Q: What is the target?

A: It is ImmR, a bacterial helix-turn-helix transcriptional regulator. The binder is an antibody Fv, made of heavy-chain and light-chain variable domains. The structures and binding effects described here are all computed, and none is measured.

Q: The target sequence is: MKSLGSTLKELREIHRFTLRQVEEATDISNAYLSQLENDKIAKPSANVLYKLSNIYNVELDTLLAAAGIIEKKSSSNKLLNAVALSSDSSLTKEEEEALLDYLRFIRQKQK

The starting antibody, numbered sequentially along each chain, is: VH: EVQLQQSGAELVKPGASVKLSCTASGFTSPILIIHWVKQRPEQGLEWIGRIVLIFSQSRYDPKFQGKATITADTSSNSAYLQVSSLTSEDTAVYYCARDQNLQGILGYWGQGTSVTVSS VL: DIQMTQTTSSLSASLGDRVTISCRASQDISNYLNWYQQKPDGTVKLLIYYASRLQSGVPSRFSGSGSGTDYSLTISNLEQEDVATYFCQQGESKYLTFGGGTKLEIK

Predicted starting complex, target first:
């Protein structure tokens, strides 16, 4: 539900960058970046999102999904990776499949 | 420690080209921007341009467009300055400098490379 | 483009003096003003950035002030090692420009 614009603004603020600093690194104008963060740009180019993904150190597909350009495949895979990283050992394939099935079940009930 | 190592002195003939190098080490920021600055004998500093290495994206002072070409090699954290169609006006020390804070602040400077254009 | 003017091209002072070097921009540069020291051997280092912020490793006898179009570098308690040429530079524009420099000598 978070827009591309609000996602980009939040990422910039996490990094403590001003719009001017982002402009200096990307050659994307300050004015364009402001419009993009305020959801005034309907379809930013993949090249713009590529540069911003590098500056903010995020996966490009995260920004493409937030822009509605791709459908972000399975937030459950990212959840499973987070669970694996929070433990001393990796999940088995059986555990991953069980967690994915449980998440699909939960999501189905919410509809 | 941030260090900028520049290539050695050059003696070149009018009409030729020269390519100078600048290699950065010890930086902690993922975004490396290298500026190039010219200083003719007994004169001040002139900004030539800069490059954002990861994007190979250069910007030049209009006075140097067509004269200077800035390129990069991100695998070696190196930037290069090529100066073409050399004349006596190009006899200078050429500095590279690392951008600080993405704000056009030349926070760290190389030792300079002397270029002498002589017939 | 933004022109930077240092009207004093050379300055002579005594050890222990307080000296002020002026820099004027052709338009408002919103404190995007930096000061550099070039030693006689050609070594260049940043002293002050964003008009008044002291670069790490620079002695506190160096300070910067000003706003808008008018900026100054002050060196308190002048030392022999301060013999150098001092340049201002604006970073407001896409195209950076330097002042002409002020050469400081000890008499």
């Amino acid at each position: 539900m978070k827009s591309l614009g609000s996602t980009l603004k939040e990422l910039r603020e996490i990094h403590r960058f001003t719009l001017r600093q982002v402009e200096e690194a990307t050659d994307i104008s300050n004015a364009y970046l402001s419009q993009l963060e305020n959801d005034k740009i309907a379809k930013p180019s993949a090249n713009v999102l590529y540069k911003l993904s590098n500056i903010y150190n995020v996966e490009l597909d995260t920004l493409l999904a937030a822009a509605g350009i791709i459908e972000k495949k399975s937030s459950s895979n990212k959840l499973l990776n987070a669970v694996a990283l929070s433990s001393d050992s990796s999940l088995t394939k059986e555990e991953e499949e069980a967690l994915l099935d449980y998440l699909r079940f939960i999501r189905q009930k919410q509809k | 420690e941030v260090q900028l190592q520049q290539s050695g002195a050059e003696l070149v003939k009018p009409g030729a080209s020269v390519k100078l190098s600048c290699t950065a080490s010890g930086f902690t920021s993922p975004i490396l921007i290298i500026h190039w600055v010219k200083q003719r004998p007994e004169q001040g500093l002139e900004w030539i341009g800069r490059i954002v290495l990861i994007f190979s994206q250069s910007r030049y002072d209009p006075k140097f467009q067509g004269k200077a070409t800035i390129t990069a090699d991100t695998s070696s954290n190196s930037a290069y300055l090529q100066v073409s169609s050399l004349t006596s006006e190009d006899t200078a020390v050429y500095y590279c400098a690392r951008d600080q804070n993405l704000q056009g602040i030349l926070g760290y400077w190389g030792q300079g490379t002397s270029v002498t254009v002589s017939s | 483009d933004i022109q930077m003017t240092q009207t004093t091209s050379s300055l002579s002072a005594s050890l222990g003096d307080r000296v002020t070097i002026s820099c004027r921009a052709s338009q408002d540069i919103s404190n995007y003003l930096n000061w550099y020291q070039q030693k006689p051997d050609g070594t260049v280092k940043l002293l002050i950035y964003y008009a008044s912020r002291l670069q790490s490793g620079v002695p506190s006898r160096f300070s910067g002030s000003g706003s808008g179009t008018d900026y100054s570098l002050t060196i308190s308690n002048l030392e022999q090692e301060d013999v150098a040429t001092y340049f201002c530079q604006q970073g407001e524009s896409k195209y950076l420009t330097f002042g002409g420099g002020t050469k400081l000598e000890i008499k």

Where on the target does it sit?

A: On a mostly helical patch. Target R20, Q21, E24, A25 and T26 form one helical stretch, and Y50, K51, N54 and I55 form another. F17 and D27 lie in loops.

Q: True or false: heavy-chain I54Y, in CDR-H2, is predicted to boost affinity for the target.

A: False; predicted affinity drops sharply. Heavy-chain I54 rests against target N54, and with tyrosine there the antibody has no reliable placement. The larger ring may not fit against the helix, though no contacts are available to confirm that. The starting antibody remains the parent sequence.

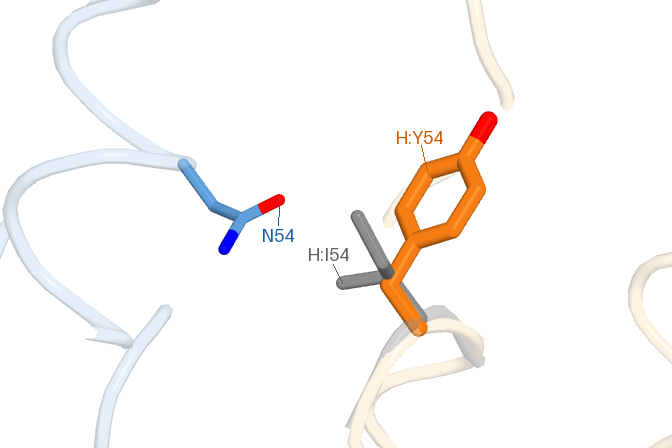
Heavy-chain I54Y overlaid on the parent pose near target N54, with the old side chain gray, the new one orange and target residues blue. In every panel, a dashed line is a polar contact in that particular model; the text counts only contacts that most of the models share.

Q: Label the design pairing heavy-chain I54T and F55I, both in CDR-H2, as a predicted gain, loss or neutral for binding.

A: A large predicted loss. In the parent sequence, heavy-chain I54 touches target N54, while heavy-chain F55 lies against target T26, Y50, K51 and N54, spanning both helical stretches. The new design finds no dependable pose. Both replacements shrink the nonpolar surface, which plausibly loosens the fit, but their effects cannot be separated. Neither is kept.

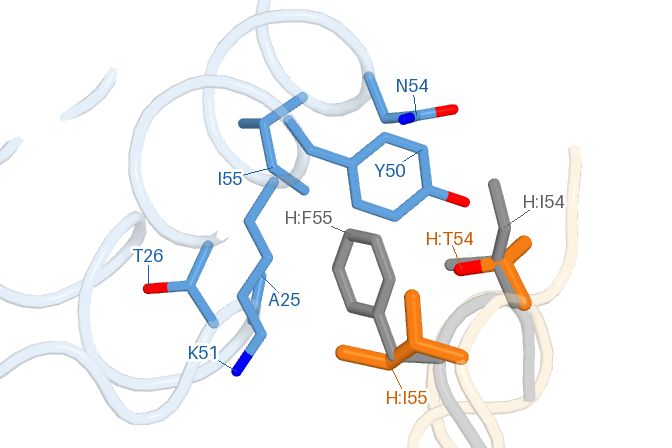
Heavy-chain I54T and F55I overlaid on the parent pose, with target T26, Y50, K51 and N54.

Q: Is heavy-chain L102S together with light-chain Y32D likely to gain or lose affinity?

A: It is likely to lose a great deal. Heavy-chain L102, in CDR-H3, nestles against target F17, Q21 and A25, and light-chain Y32, in CDR-L1, lies along target R20. With both replaced, the docking is uncertain. Small polar side chains probably cannot cover those surfaces, although either replacement could be responsible. The parent sequence stands.

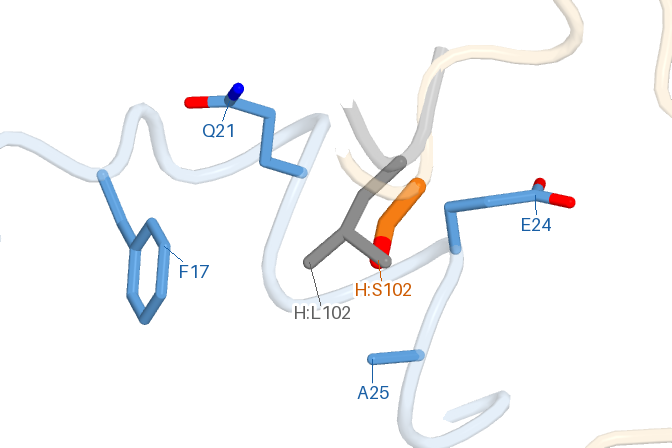
Heavy-chain L102S overlaid on the parent pose, with target F17, Q21, E24 and A25.

Q: Does heavy-chain R50G, in CDR-H2, bring stronger predicted binding than the parent sequence?

A: No, predicted binding weakens greatly. Heavy-chain R50 forms salt bridges with target E24 and D27 and hydrogen-bonds to the E24 backbone. Glycine has no side chain to do any of this, which probably explains why no convincing pose emerges. The arginine stays.

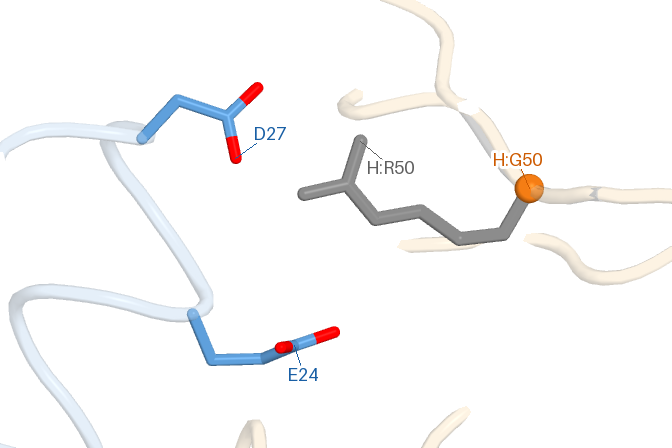
Heavy-chain R50G overlaid on the parent pose, with target E24 and D27.

Q: Is heavy-chain R59K, in the same loop, predicted to bind worse than the parent sequence?

A: Yes, worse. Heavy-chain R59 also pairs with target E24 and D27. Lysine keeps the positive charge, yet the design cannot be placed with confidence. Arginine's longer reach and broad guanidinium group may be needed to engage two carboxylates at once. The replacement is dropped.

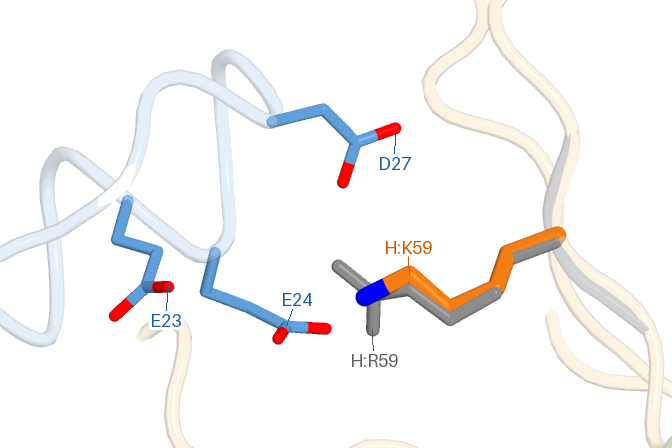
Heavy-chain R59K overlaid on the parent pose, with target E23, E24 and D27.

Q: How does heavy-chain Q103D, in CDR-H3, change predicted binding?

A: It boosts predicted binding. The glutamine leans on target Q21, whereas the aspartate forms a salt bridge with target R20. Light-chain Y32 also gains a hydrogen bond to R20, while light-chain E92 loses its salt bridge there. The arginine thus swaps acidic partners, apparently for a better arrangement. This design becomes the parent sequence.

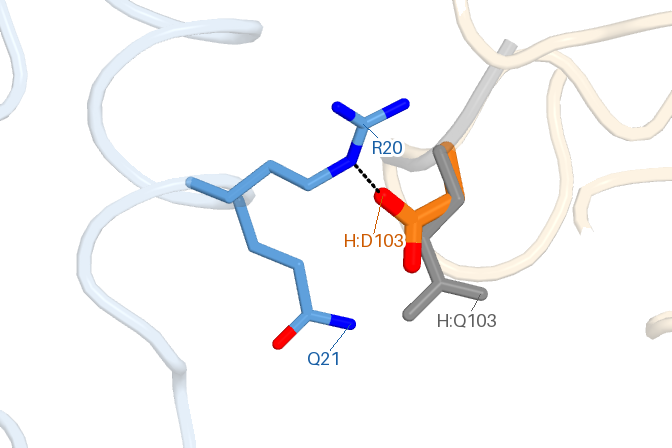
Heavy-chain Q103D with target R20 and Q21.

Q: True or false: heavy-chain R50N is expected to raise affinity.

A: False; expected affinity falls steeply. The arginine's salt bridges to target E24 and D27 and its hydrogen bond to the E24 backbone give way to an unresolved pose. Asparagine can donate hydrogen bonds, but it is short and neutral, so polarity alone seems insufficient here. The parent sequence is unchanged.

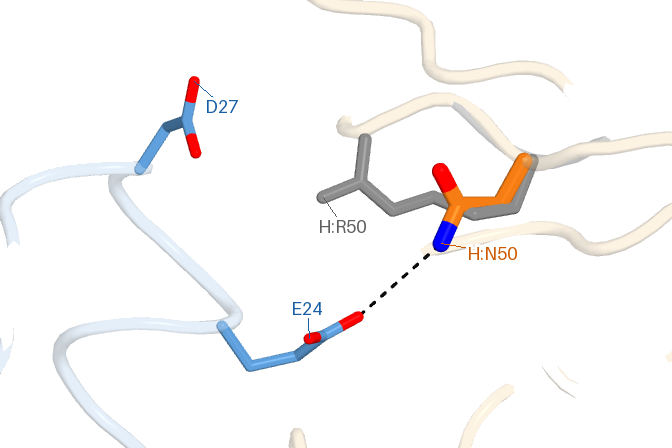
Heavy-chain R50N overlaid on the parent pose, with target E24 and D27.

Q: Is heavy-chain L53P with Q57E, both in CDR-H2, a predicted gain, loss or neutral?

A: A large predicted loss. Heavy-chain Q57 hydrogen-bonds to target D27, K51 and the A25 backbone. Glutamate makes a salt bridge with K51 but brings a negative charge close to D27. Heavy-chain R50 loses its bridge to D27 and light-chain Y32 its hydrogen bond to target R20, although heavy-chain D103 gains one to target Q21.

Repulsion is a plausible cause. Heavy-chain position 53 has no lasting target contact with either residue, but proline could distort the loop, so the blame stays unassigned. Neither replacement is kept.

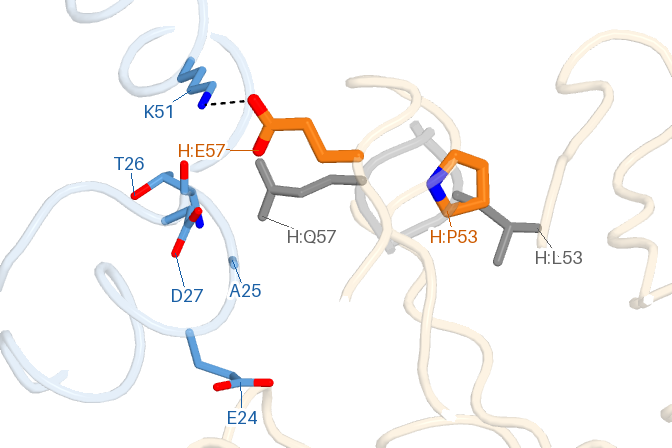
Heavy-chain Q57E and L53P, with target A25, T26, D27 and K51.

Q: Is light-chain E92Q, in CDR-L3, likely to gain or lose affinity?

A: Likely neither; predicted affinity holds. Both residues hydrogen-bond to target R20 through their own backbone. The glutamate's salt bridge is already absent in this parent sequence, so removing the charge presumably costs little. E92 is retained.

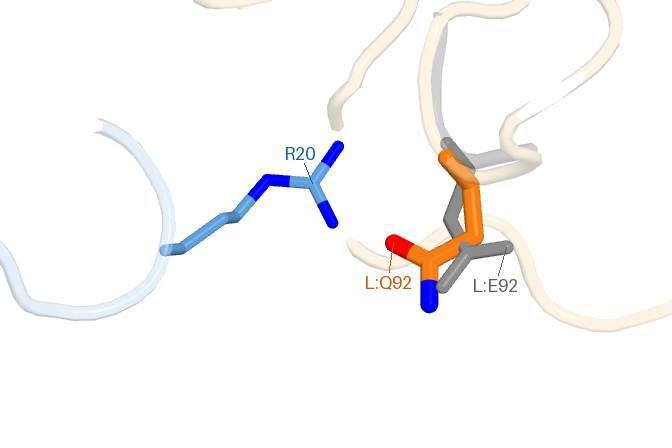
Light-chain E92Q with target R20.

Q: Does heavy-chain F55L give stronger modelled binding than the parent sequence?

A: No, modelled binding is much weaker. The phenylalanine here touches target T26, Y50, K51, N54 and I55, and leucine keeps all of these except Y50. Heavy-chain Q57 gains a hydrogen bond to the target T26 backbone, but heavy-chain D103 loses its salt bridge to target R20. The broad ring may both reach Y50 and steady the whole antibody's position. F55 stays.

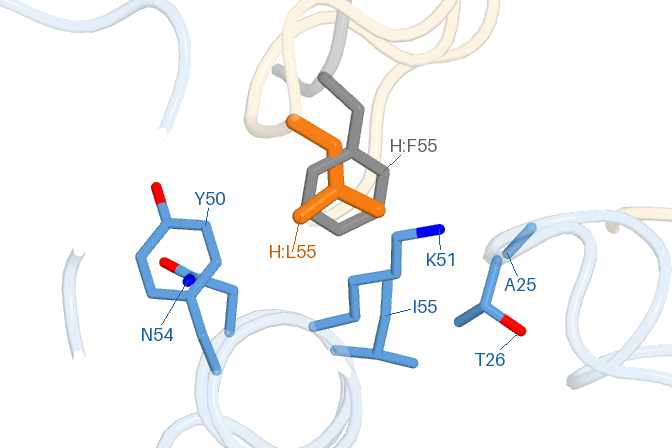
Heavy-chain F55L with target T26, Y50, K51, N54 and I55.

Q: Is heavy-chain P30G with L102Y predicted to bind worse than the parent sequence?

A: No, it is predicted to bind better. In this parent sequence heavy-chain L102 touches target F17 and Q21, and tyrosine extends that to E24, A25 and I55. The larger ring seems to fill the space between the helical stretches. Heavy-chain position 30, in CDR-H1, has no steady contact before or after, but glycine could alter that loop's flexibility, so tyrosine cannot take sole credit. Both replacements enter the parent sequence.

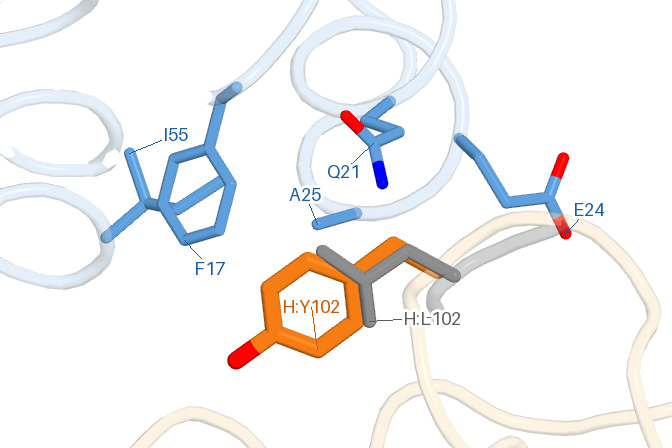
Heavy-chain L102Y with target F17, Q21, E24, A25 and I55.

Q: Briefly, what does heavy-chain G104K, in CDR-H3, do to predicted binding?

A: It strengthens predicted binding. The glycine makes no consistent contact, while lysine lies along target E24 and forms a salt bridge with it. The new charge also comes near target R20, but the attraction appears to outweigh that repulsion. It may also offset heavy-chain D99, whose negative charge sits near E24. This design is now the parent sequence.

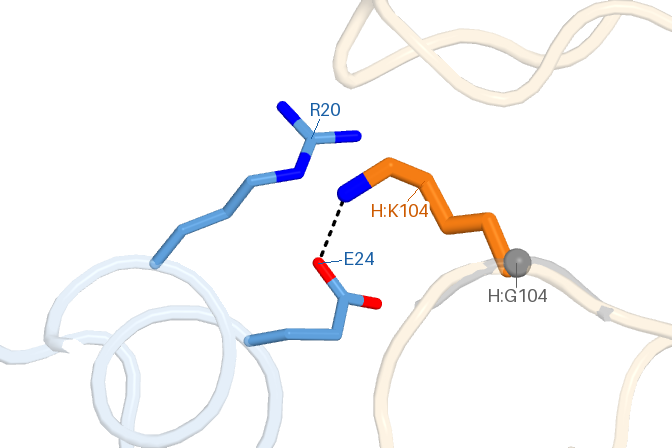
Heavy-chain G104K with target R20 and E24, the earlier antibody overlaid on the new pose.

Q: True or false: light-chain E92N is predicted to improve affinity.

A: False; predicted affinity stays about level. The backbone hydrogen bond to target R20 persists with asparagine, as it does with glutamine. That suggests the main chain now does the work at this position. The parent sequence keeps E92.

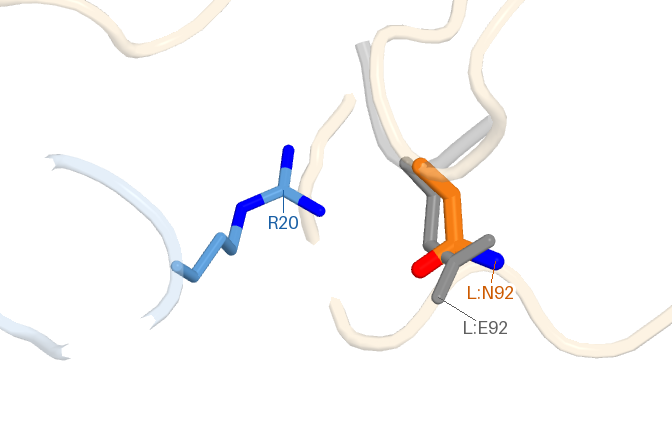
Light-chain E92N with target R20.

Q: How would you label heavy-chain F55M for predicted binding: gain, loss or neutral?

A: A predicted loss, and a large one. Phenylalanine contacts target T26, Y50, K51 and N54, whereas methionine reaches only T26 and K51. Like leucine, it is hydrophobic but misses Y50, which points to a need for the ring's size and flat shape. The replacement is not kept.

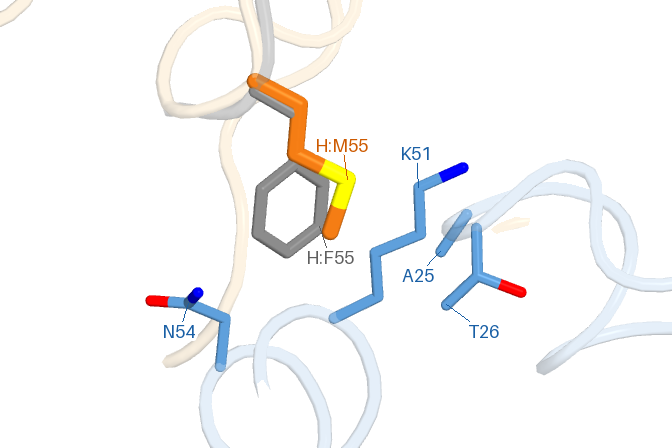
Heavy-chain F55M with target T26, K51 and N54, the earlier antibody overlaid on the new pose.

Q: Is heavy-chain R50S with light-chain Y32L likely to gain or lose affinity?

A: It is likely to lose affinity. Serine makes none of the arginine's bonds to target E24 and D27. Leucine only grazes target R20, where the tyrosine both lies alongside and hydrogen-bonds. Heavy-chain Q57 also loses its hydrogen bonds to target D27 and the T26 backbone, and heavy-chain D103 loses contact with target Q21. The result agrees with the other R50 designs, though either replacement may contribute. Both are set aside.

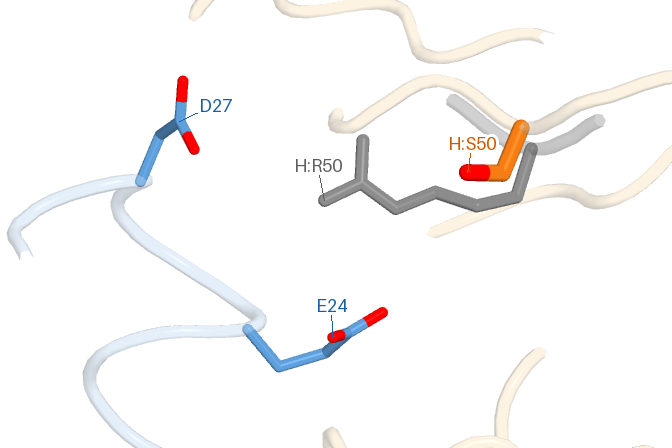
Heavy-chain R50S with target E24 and D27.

Q: Which design comes out best overall?

A: The one carrying heavy-chain P30G, L102Y, Q103D and G104K, with the light chain unchanged. It is predicted to bind far better than the starting antibody, and its interface is modelled with confidence.

Its sequence is: VH: EVQLQQSGAELVKPGASVKLSCTASGFTSGILIIHWVKQRPEQGLEWIGRIVLIFSQSRYDPKFQGKATITADTSSNSAYLQVSSLTSEDTAVYYCARDQNYDKILGYWGQGTSVTVSS VL: DIQMTQTTSSLSASLGDRVTISCRASQDISNYLNWYQQKPDGTVKLLIYYASRLQSGVPSRFSGSGSGTDYSLTISNLEQEDVATYFCQQGESKYLTFGGGTKLEIK

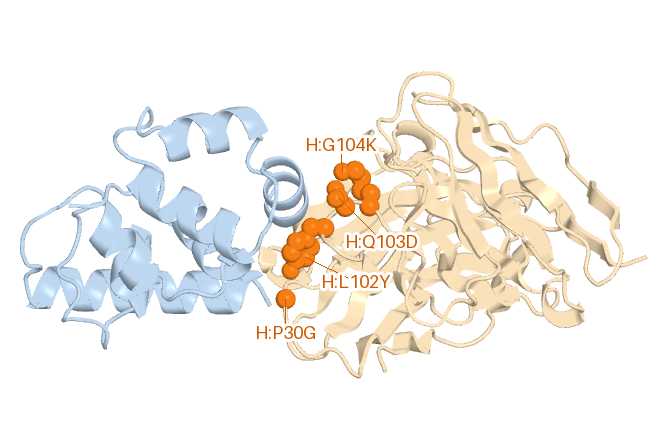
The whole final complex, with the target pale blue, the antibody pale orange and side chains that differ from the start as orange spheres.

Q: What does this target want from a binder?

A: The predictions favor charges matched to its own. Target E24 and D27 suit arginines at heavy-chain 50 and 59, with a lysine at heavy-chain 104 also reaching E24. Target R20 suits an aspartate at heavy-chain 103, supported by light-chain Y32 and the backbones of light-chain G91 and E92. With that aspartate present, light-chain 92 accepts glutamine or asparagine.

They also favor aromatic rings across the two helical stretches: phenylalanine at heavy-chain 55, against target T26, Y50, K51 and N54, and probably tyrosine at heavy-chain 102, against target F17, Q21, A25 and I55.

They argue against replacing either arginine, even with lysine at heavy-chain 59, against leucine or methionine at heavy-chain 55, and against tyrosine at heavy-chain 54. More tentatively, since the evidence comes from paired replacements, they favor keeping neutral glutamine at heavy-chain 57 beside target D27 and avoiding small side chains at heavy-chain 102 and light-chain 32.